# Mutation trials on a minibinder against a DUF192 domain-containing protein

The target was a bacterial DUF192 domain-containing protein.

Target sequence: MKRYLFLLLMLPVIFIACEKMDSAVESATPPPDAVNDHVATPFQGTMNPGAVATIVIGEASFSVEIAESDEERRLGLMNRESIPPNYGMWFVFPELVREPFWMKDTQIPLDIIFVGDDMRVVDIIKNATPGSEDLLKSKDPYRYVLEVNSGSADRYDIEVGDAVEKRVGPK

Starting binder sequence: MLSEKKIEELTEALFEAIEYNVEEYIEQGLSDEEIAKKADELIRNYMQNPDLKESARRAFREYIKKFPKIAKYSKLKKEFQ

Computed backbone of the complex, before any changes:
Amino acid sequence: MKRYLFLLLMLPVIFIACEKMDSAVESATPPPDAVNDHVATPFQGTMNPGAVATIVIGEASFSVEIAESDEERRLGLMNRESIPPNYGMWFVFPELVREPFWMKDTQIPLDIIFVGDDMRVVDIIKNATPGSEDLLKSKDPYRYVLEVNSGSADRYDIEVGDAVEKRVGPK
Amino acid sequence: MLSEKKIEELTEALFEAIEYNVEEYIEQGLSDEEIAKKADELIRNYMQNPDLKESARRAFREYIKKFPKIAKYSKLKKEFQ
Repeated sequence: MKRYLFLLLMLPVIFIACEKMDSAVESATPPPDAVNDHVATPFQGTMNPGAVATIVIGEASFSVEIAESDEERRLGLMNRESIPPNYGMWFVFPELVREPFWMKDTQIPLDIIFVGDDMRVVDIIKNATPGSEDLLKSKDPYRYVLEVNSGSADRYDIEVGDAVEKRVGPK
Repeated sequence: MLSEKKIEELTEALFEAIEYNVEEYIEQGLSDEEIAKKADELIRNYMQNPDLKESARRAFREYIKKFPKIAKYSKLKKEFQ
């Protein structure tokens, strides 16, 4: 992302009359409605491009960032102190895999939802503990992973076998 | 720093992951050379993660032992010499 130079034609000097950043200052803090009541400030799309897709499972709908390259998947949600309600990360593998996961370096409690090539949930690890080095394994091979705030699977009654749909754009 | 026990657990898990994909490639009818190329890519990716580097090296040695006909085409094996 362009730093924010894109946002500015700065007068170089004397007026620190900042451009009025329409810094979303007028947007109200969204009400928390996730189980892990992490109220975050609205994303400004600065560090990560933000959500680019929506994952739908039954009545649940999550705006997601996508981790598709090896590096993006390795980074995941590492270094995040919170994510918004109904928000997550969608991991894309080039093929079915059996790789283990862990929560080392992850600071947020998560539900980890494993999805197969047929776009159905194959396994769910609920309430994964931040910082844990325990290996987390899916029962079956998977092609995708959805990581969301802990408690989401219970809140929306997400179960193994549920159909998963990916839609372009955040909700 | 990871404990030896944790490194051993990771080694087993990474080898199982490599084994799964190699066995699937065999079933799909890929040549030994093509399979070795794909396995090398997977292992190199694991080795880029500092936490996985030693476990990936050990898992790679287990892969060489289990699939010697495939692993003879591994460019990564030559780099370990």

All structures and binding outcomes reported here were computed rather than measured.

Trial 1. When the binder took on Y20D, its predicted engagement with the target was greatly impaired relative to the starting design. Y20, in binder helix 1, had rested against target L96, V97, R98 and P141, whereas the variant could not be placed reliably. A short, charged aspartate probably could not cover this largely nonpolar patch. The starting design remained the running best.

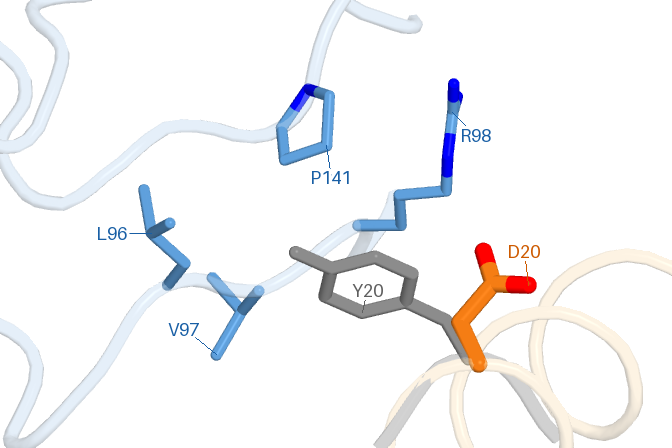
Y20D overlaid on the earlier pose beside target L96, V97, R98 and P141, with the old side chain gray, the new one orange and target residues blue. Each close-up shows one of several predicted models, with close polar atoms joined by dashes; a bond that most other predictions lack is treated as absent in the text.

Trial 2. In silico, the Y20F variant's affinity improved over the running best. The pose shifted, but binder F20 met the same target residues, L96, V97, R98 and P141. Phenylalanine keeps the ring and drops the hydroxyl, suggesting that this patch preferred an aromatic surface without a polar group. Y20F was carried forward.

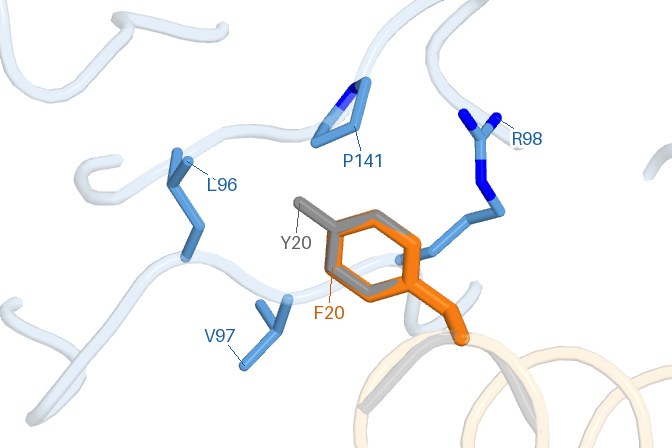
Y20F beside target L96, V97, R98 and P141, with the old binder overlaid on the new pose.

Trial 3. When it came to L10Y/E16M/D51H, predicted binding got far worse, and no reliable pose emerged. In helix 1, binder L10 had contacted target W102 and L135, and binder E16 had formed a salt bridge with target K137. The binder's loop residue D51 had lain against target W102 and paired with K104. Losing both acidic groups or crowding position 10 could explain the decline, but the effects were not separated.

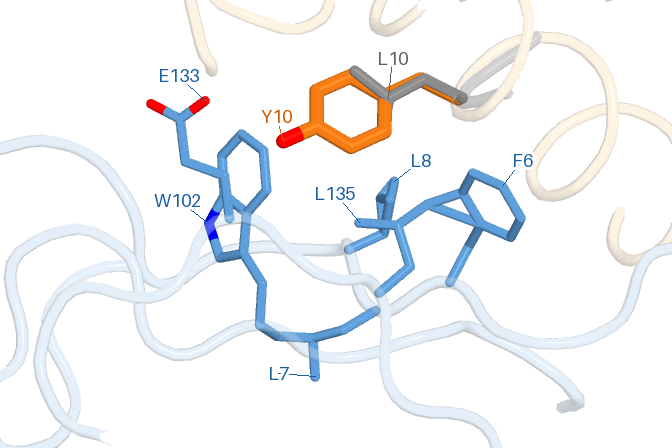
L10Y overlaid on the earlier pose near target W102, E133 and L135.

Trial 4. With L2V/E9D/L14A, the binder's modelled engagement was severely impaired. Binder L2, in the N-terminal loop, had leaned on target W102, a contact the shorter valine did not hold. In helix 1, position 9 still only grazed target L135, and position 14 had no stable contact before or after. The pose moved, and binder Y46 lost its packing against target E99. Both lost contacts may have contributed.

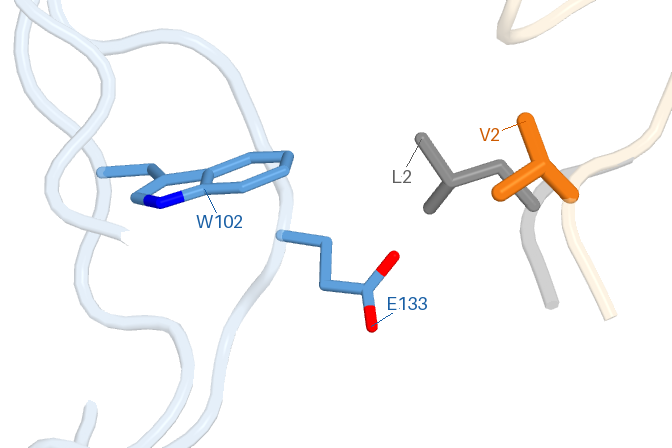
L2V near target W102 and E133.

Trial 5. The computed affinity of L2R/F20L/L42Y declined sharply relative to the running best, leaving no dependable pose. Binder L2 had contacted target W102, binder F20 had covered the target patch around V97 and P141, and L42 in binder helix 2 had brushed target E99. Removing the ring at position 20 was a plausible cause, though leucine was never tested there alone.

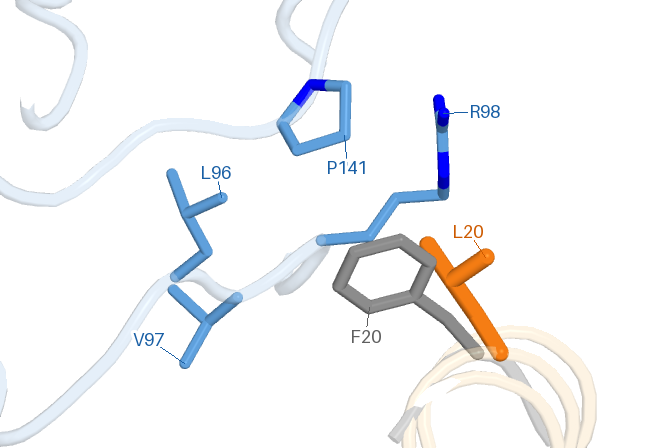
F20L overlaid on the earlier pose beside target L96, V97, R98 and P141.

Trial 6. For N45D, predicted binding to the target got worse. The neutral N45 in binder helix 2 had sat against target D70, and aspartate placed a negative charge beside that acidic residue. Because the two side chains are nearly the same size, repulsion was the likely explanation.

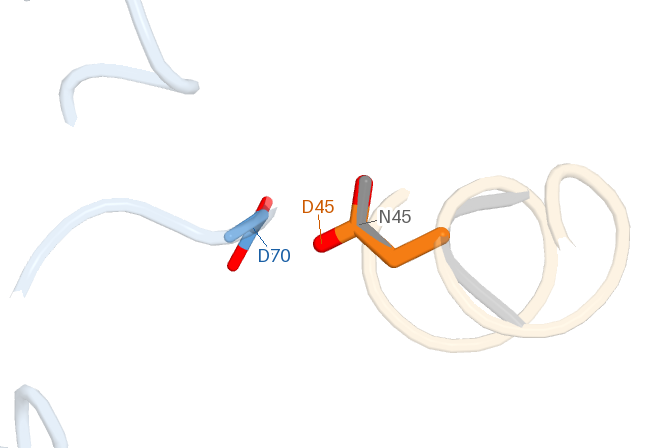
N45D beside target D70, with the old binder overlaid on the new pose.

Trial 7. Once the binder carried N21Q/Y46F/N49S, its predicted engagement was much weaker. Binder N21 in helix 1 had hydrogen-bonded to the backbone of target L96; in the shifted pose, glutamine instead bonded to target E95 and touched target L7. In helix 2, binder F46 lost the hydrogen bond and packing that tyrosine had made with target E99. Loop position 49 stayed marginal, and binder D51 no longer packed against target W102. The loss of the original hydrogen bonds may have mattered, but no mutation was isolated.

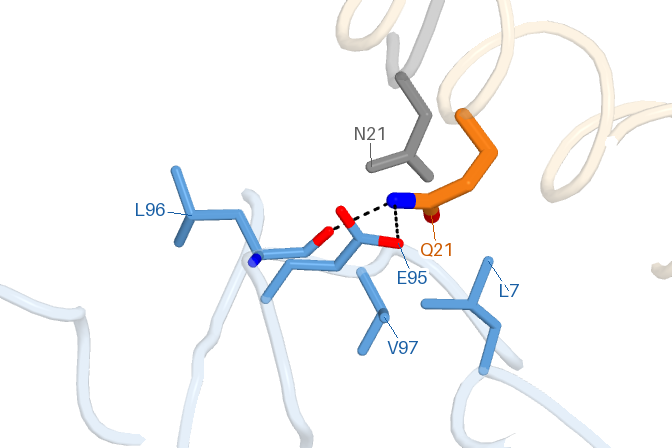
N21Q near target L7, E95, L96 and V97.

Trial 8. In silico, the L14Q variant's affinity fell below that of the running best. Neither side chain at this helix 1 position held a stable target contact, so direct contacts did not explain the result. The pose shifted, bringing binder Y25 against target L5 and binder L42 against target L7. Leucine may have supported the binder's own packing in a way that polar glutamine could not.

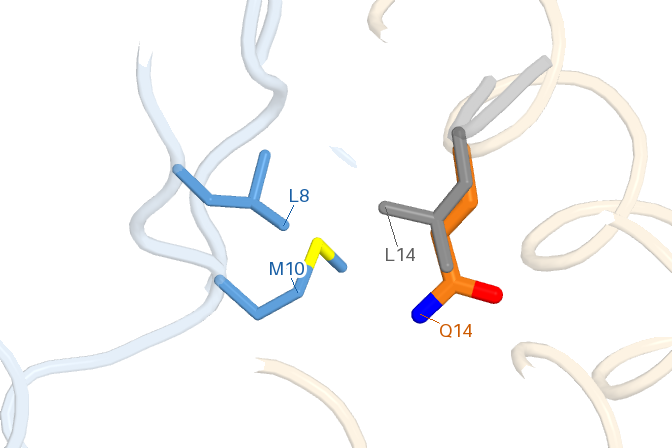
L14Q with target L8 and M10.

Trial 9. In the case of E9F/L10I/D51H, modelled binding got far worse, and the binder could not be positioned with confidence. Binder E9 had only skimmed target L135, whereas binder L10 had contacted target W102 and L135, and binder D51 had formed a salt bridge with target K104. As in trial 3, positions 10 and 51 changed together, so altered nonpolar packing and the missing negative charge both remained possible causes.

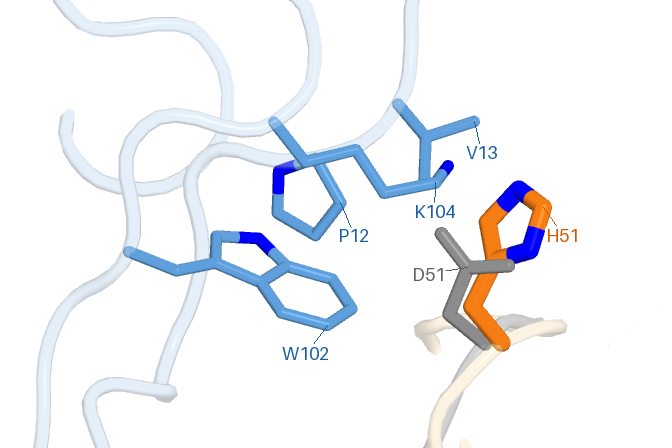
D51H overlaid on the earlier pose near target P12, V13, W102 and K104.

Trial 10. When the binder took on N21R/N49A/L52H, its predicted engagement was enhanced. Binder R21 kept the hydrogen bond to the target L96 backbone and added packing against target E95 and V97, plus a salt bridge with E95. Binder A49 settled against target R74, and H52 in binder helix 3 against target W102, where their predecessors had made only glancing target contacts. In the shifted pose, binder K6 also paired with target D134. Arginine's reach and charge appeared to suit its acidic neighbor, but the gain could not be assigned to one mutation. All three were carried forward with Y20F.

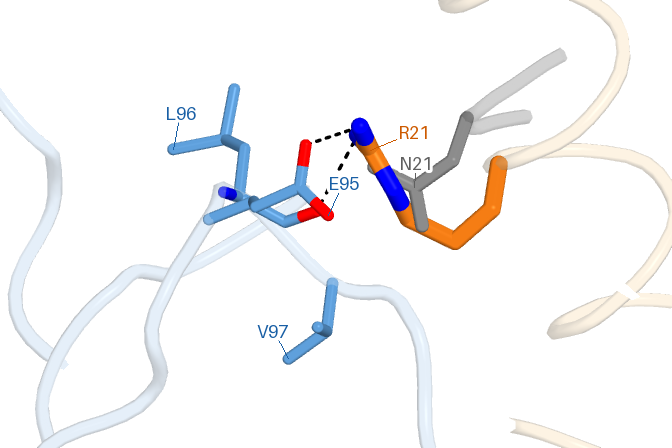
N21R beside target E95, L96 and V97.

Trial 11. The computed affinity of Y25W/K53R/K75E declined relative to the new running best. In helix 1, binder W25 kept a hydrogen bond to target E95 but lost tyrosine's packing there. Binder positions 53 and 75, in helices 3 and 5, made no lasting target contact in either design. As the pose moved, binder R21 lost its bond to the target L96 backbone and binder A49 its packing on target R74, so part of the cost may have been indirect.

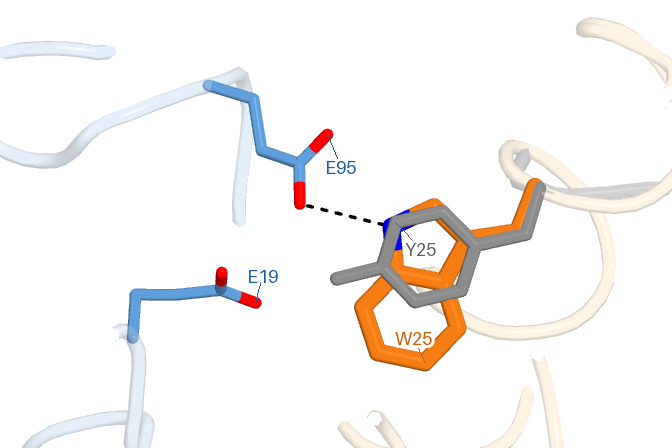
Y25W near target E19 and E95, with the old binder overlaid on the new pose.

Trial 12. When it came to L10N/A17I/E41Q, predicted binding got much worse, with no trustworthy pose. In helix 1, binder L10 had contacted target L135 and binder A17 had sat against target E99, while E41 in binder helix 2 had no regular target partner. Asparagine may have spoiled a nonpolar contact, and isoleucine may have been too bulky for the space alanine occupied.

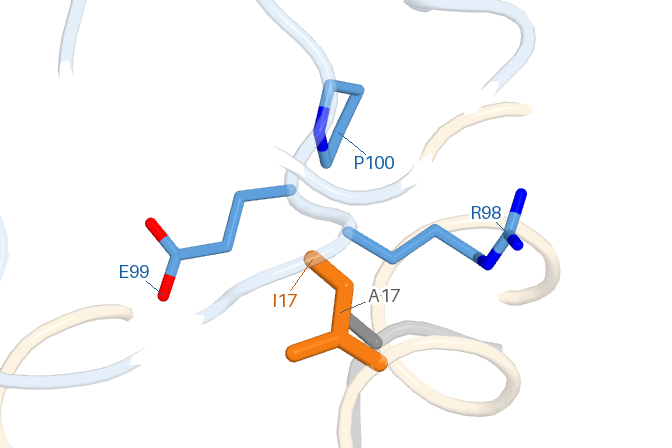
A17I overlaid on the earlier pose beside target R98, E99 and P100.

Trial 13. With A13K/A17Q/Y46F, the binder's modelled engagement was greatly impaired, and its placement became uncertain. Binder A13 and A17 had fitted against target P100 and E99, respectively, so longer side chains may have pushed helix 1 away. Y46F also removed the hydroxyl that could bond to target E99. This trial shared a larger residue 17 with trial 12 and Y46F with trial 7, leaving either explanation open.

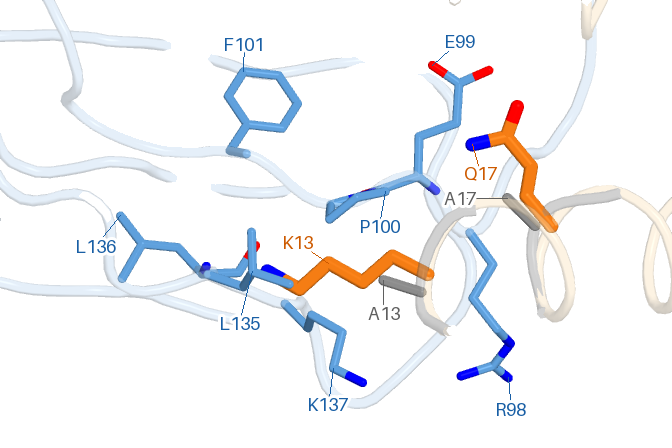
A13K/A17Q overlaid on the earlier pose near target E99, P100, L135 and K137.

Trial 14. In silico, the Q48A variant's affinity was about on par with the running best. Q48 in binder helix 2 had hydrogen-bonded to target R74, which alanine scarcely reached in the shifted pose. That bond apparently added little, perhaps because water can satisfy such polar groups equally well. The mutation was not carried forward.

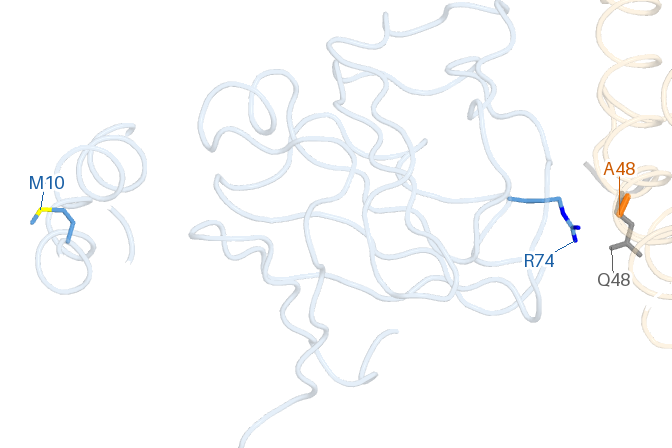
Q48A near target M10 and R74.

Trial 15. For Y25W/Q48A/A49N, predicted binding got worse. Binder W25 kept both a hydrogen bond and packing with target E95. Binder A48 lost the bond to target R74, although the restored binder N49 still lay against that arginine. The pose shifted, and binder D51 gained packing on target K104. These contacts did not readily explain the decline. Since Q48A alone had made little difference, Y25W, A49N or the combination was more likely responsible.

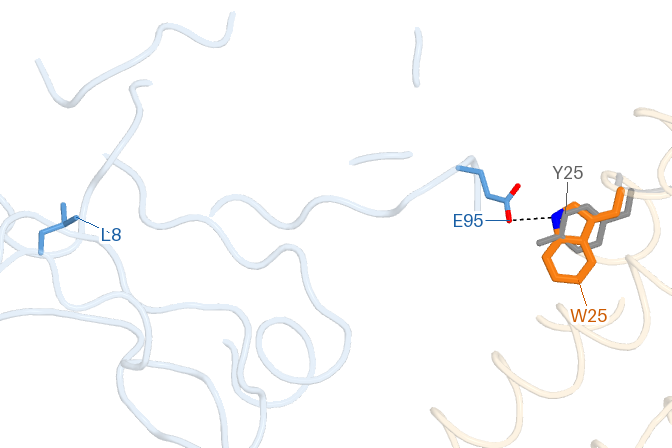
Y25W near target L8 and E95.

Trial 16. When the binder took on N45E, its predicted engagement was impaired. In the running best, binder N45 hydrogen-bonded to target D70 and R74. Glutamate lost those bonds and, despite a new salt bridge with target R73, brought its charge close to target D70 and E99. Binder A49 also lost its packing on target R74, while binder D51 gained packing on target K104. Together with N45D, this suggested that the site disfavored a negative charge at either side-chain length.

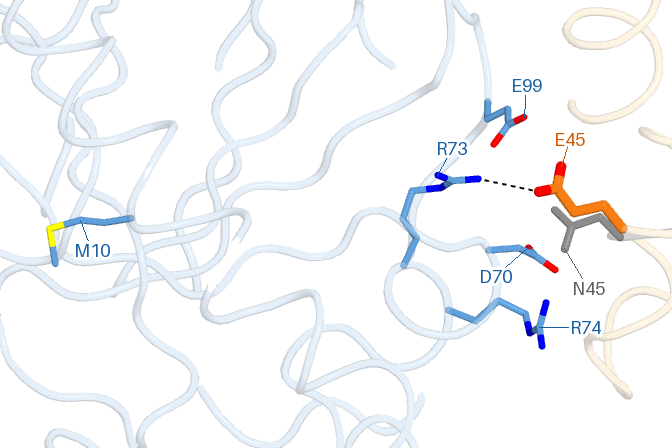
N45E among target D70, R73, R74 and E99.

The best design overall came from trial 10 and carried Y20F/N21R/N49A/L52H. Its predicted binding was far better than that of the starting design, and its interface was modelled with confidence.

Final binder sequence: MLSEKKIEELTEALFEAIEFRVEEYIEQGLSDEEIAKKADELIRNYMQAPDHKESARRAFREYIKKFPKIAKYSKLKKEFQ

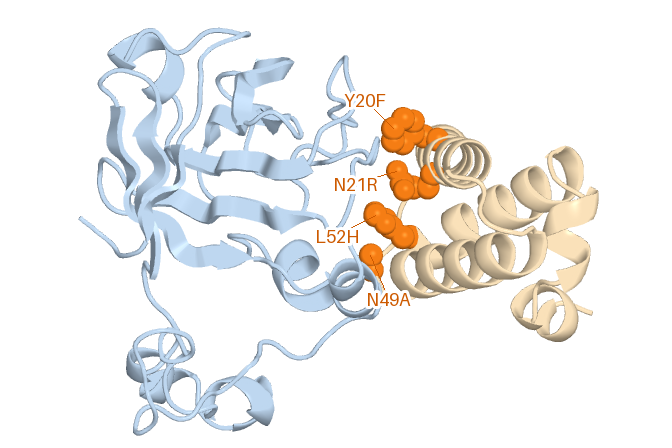
The final complex, with the target pale blue, the binder pale orange and the Y20F/N21R/N49A/L52H side chains as orange spheres.

Overall, the predictions favored a binder that laid helix 1 along target E95 to P100. The clearest preference was at binder position 20, where phenylalanine outperformed tyrosine against target L96, V97, R98 and P141, and aspartate did far worse. Single mutations also supported neutral asparagine at binder position 45, beside target D70, and leucine at position 14, which contacted target P100 in the final model. Binder Q48 could be shortened with little effect.

Evidence from combined mutations was less specific. On the binder, it favored a long, positive R21 and an aromatic Y25 at target E95, small A13 and A17 at target P100 and E99, and a hydrogen-bonding Y46 at target E99. Binder L2 and H52 covered target W102, nonpolar binder L10 met target L135, and binder A49 rested on target R74. Binder K6, E16 and D51 supplied charges complementary to target D134, K137 and K104, respectively, although K6 was never varied.

The predictions argued against acidic residues at binder positions 20 and 45 and glutamine at 14. More tentatively, they disfavored enlarging positions 13 and 17, placing tryptophan at 25, replacing the leucines at 2 and 10, or removing the ring at 20, the hydroxyl at 46 or the negative charges at 16 and 51.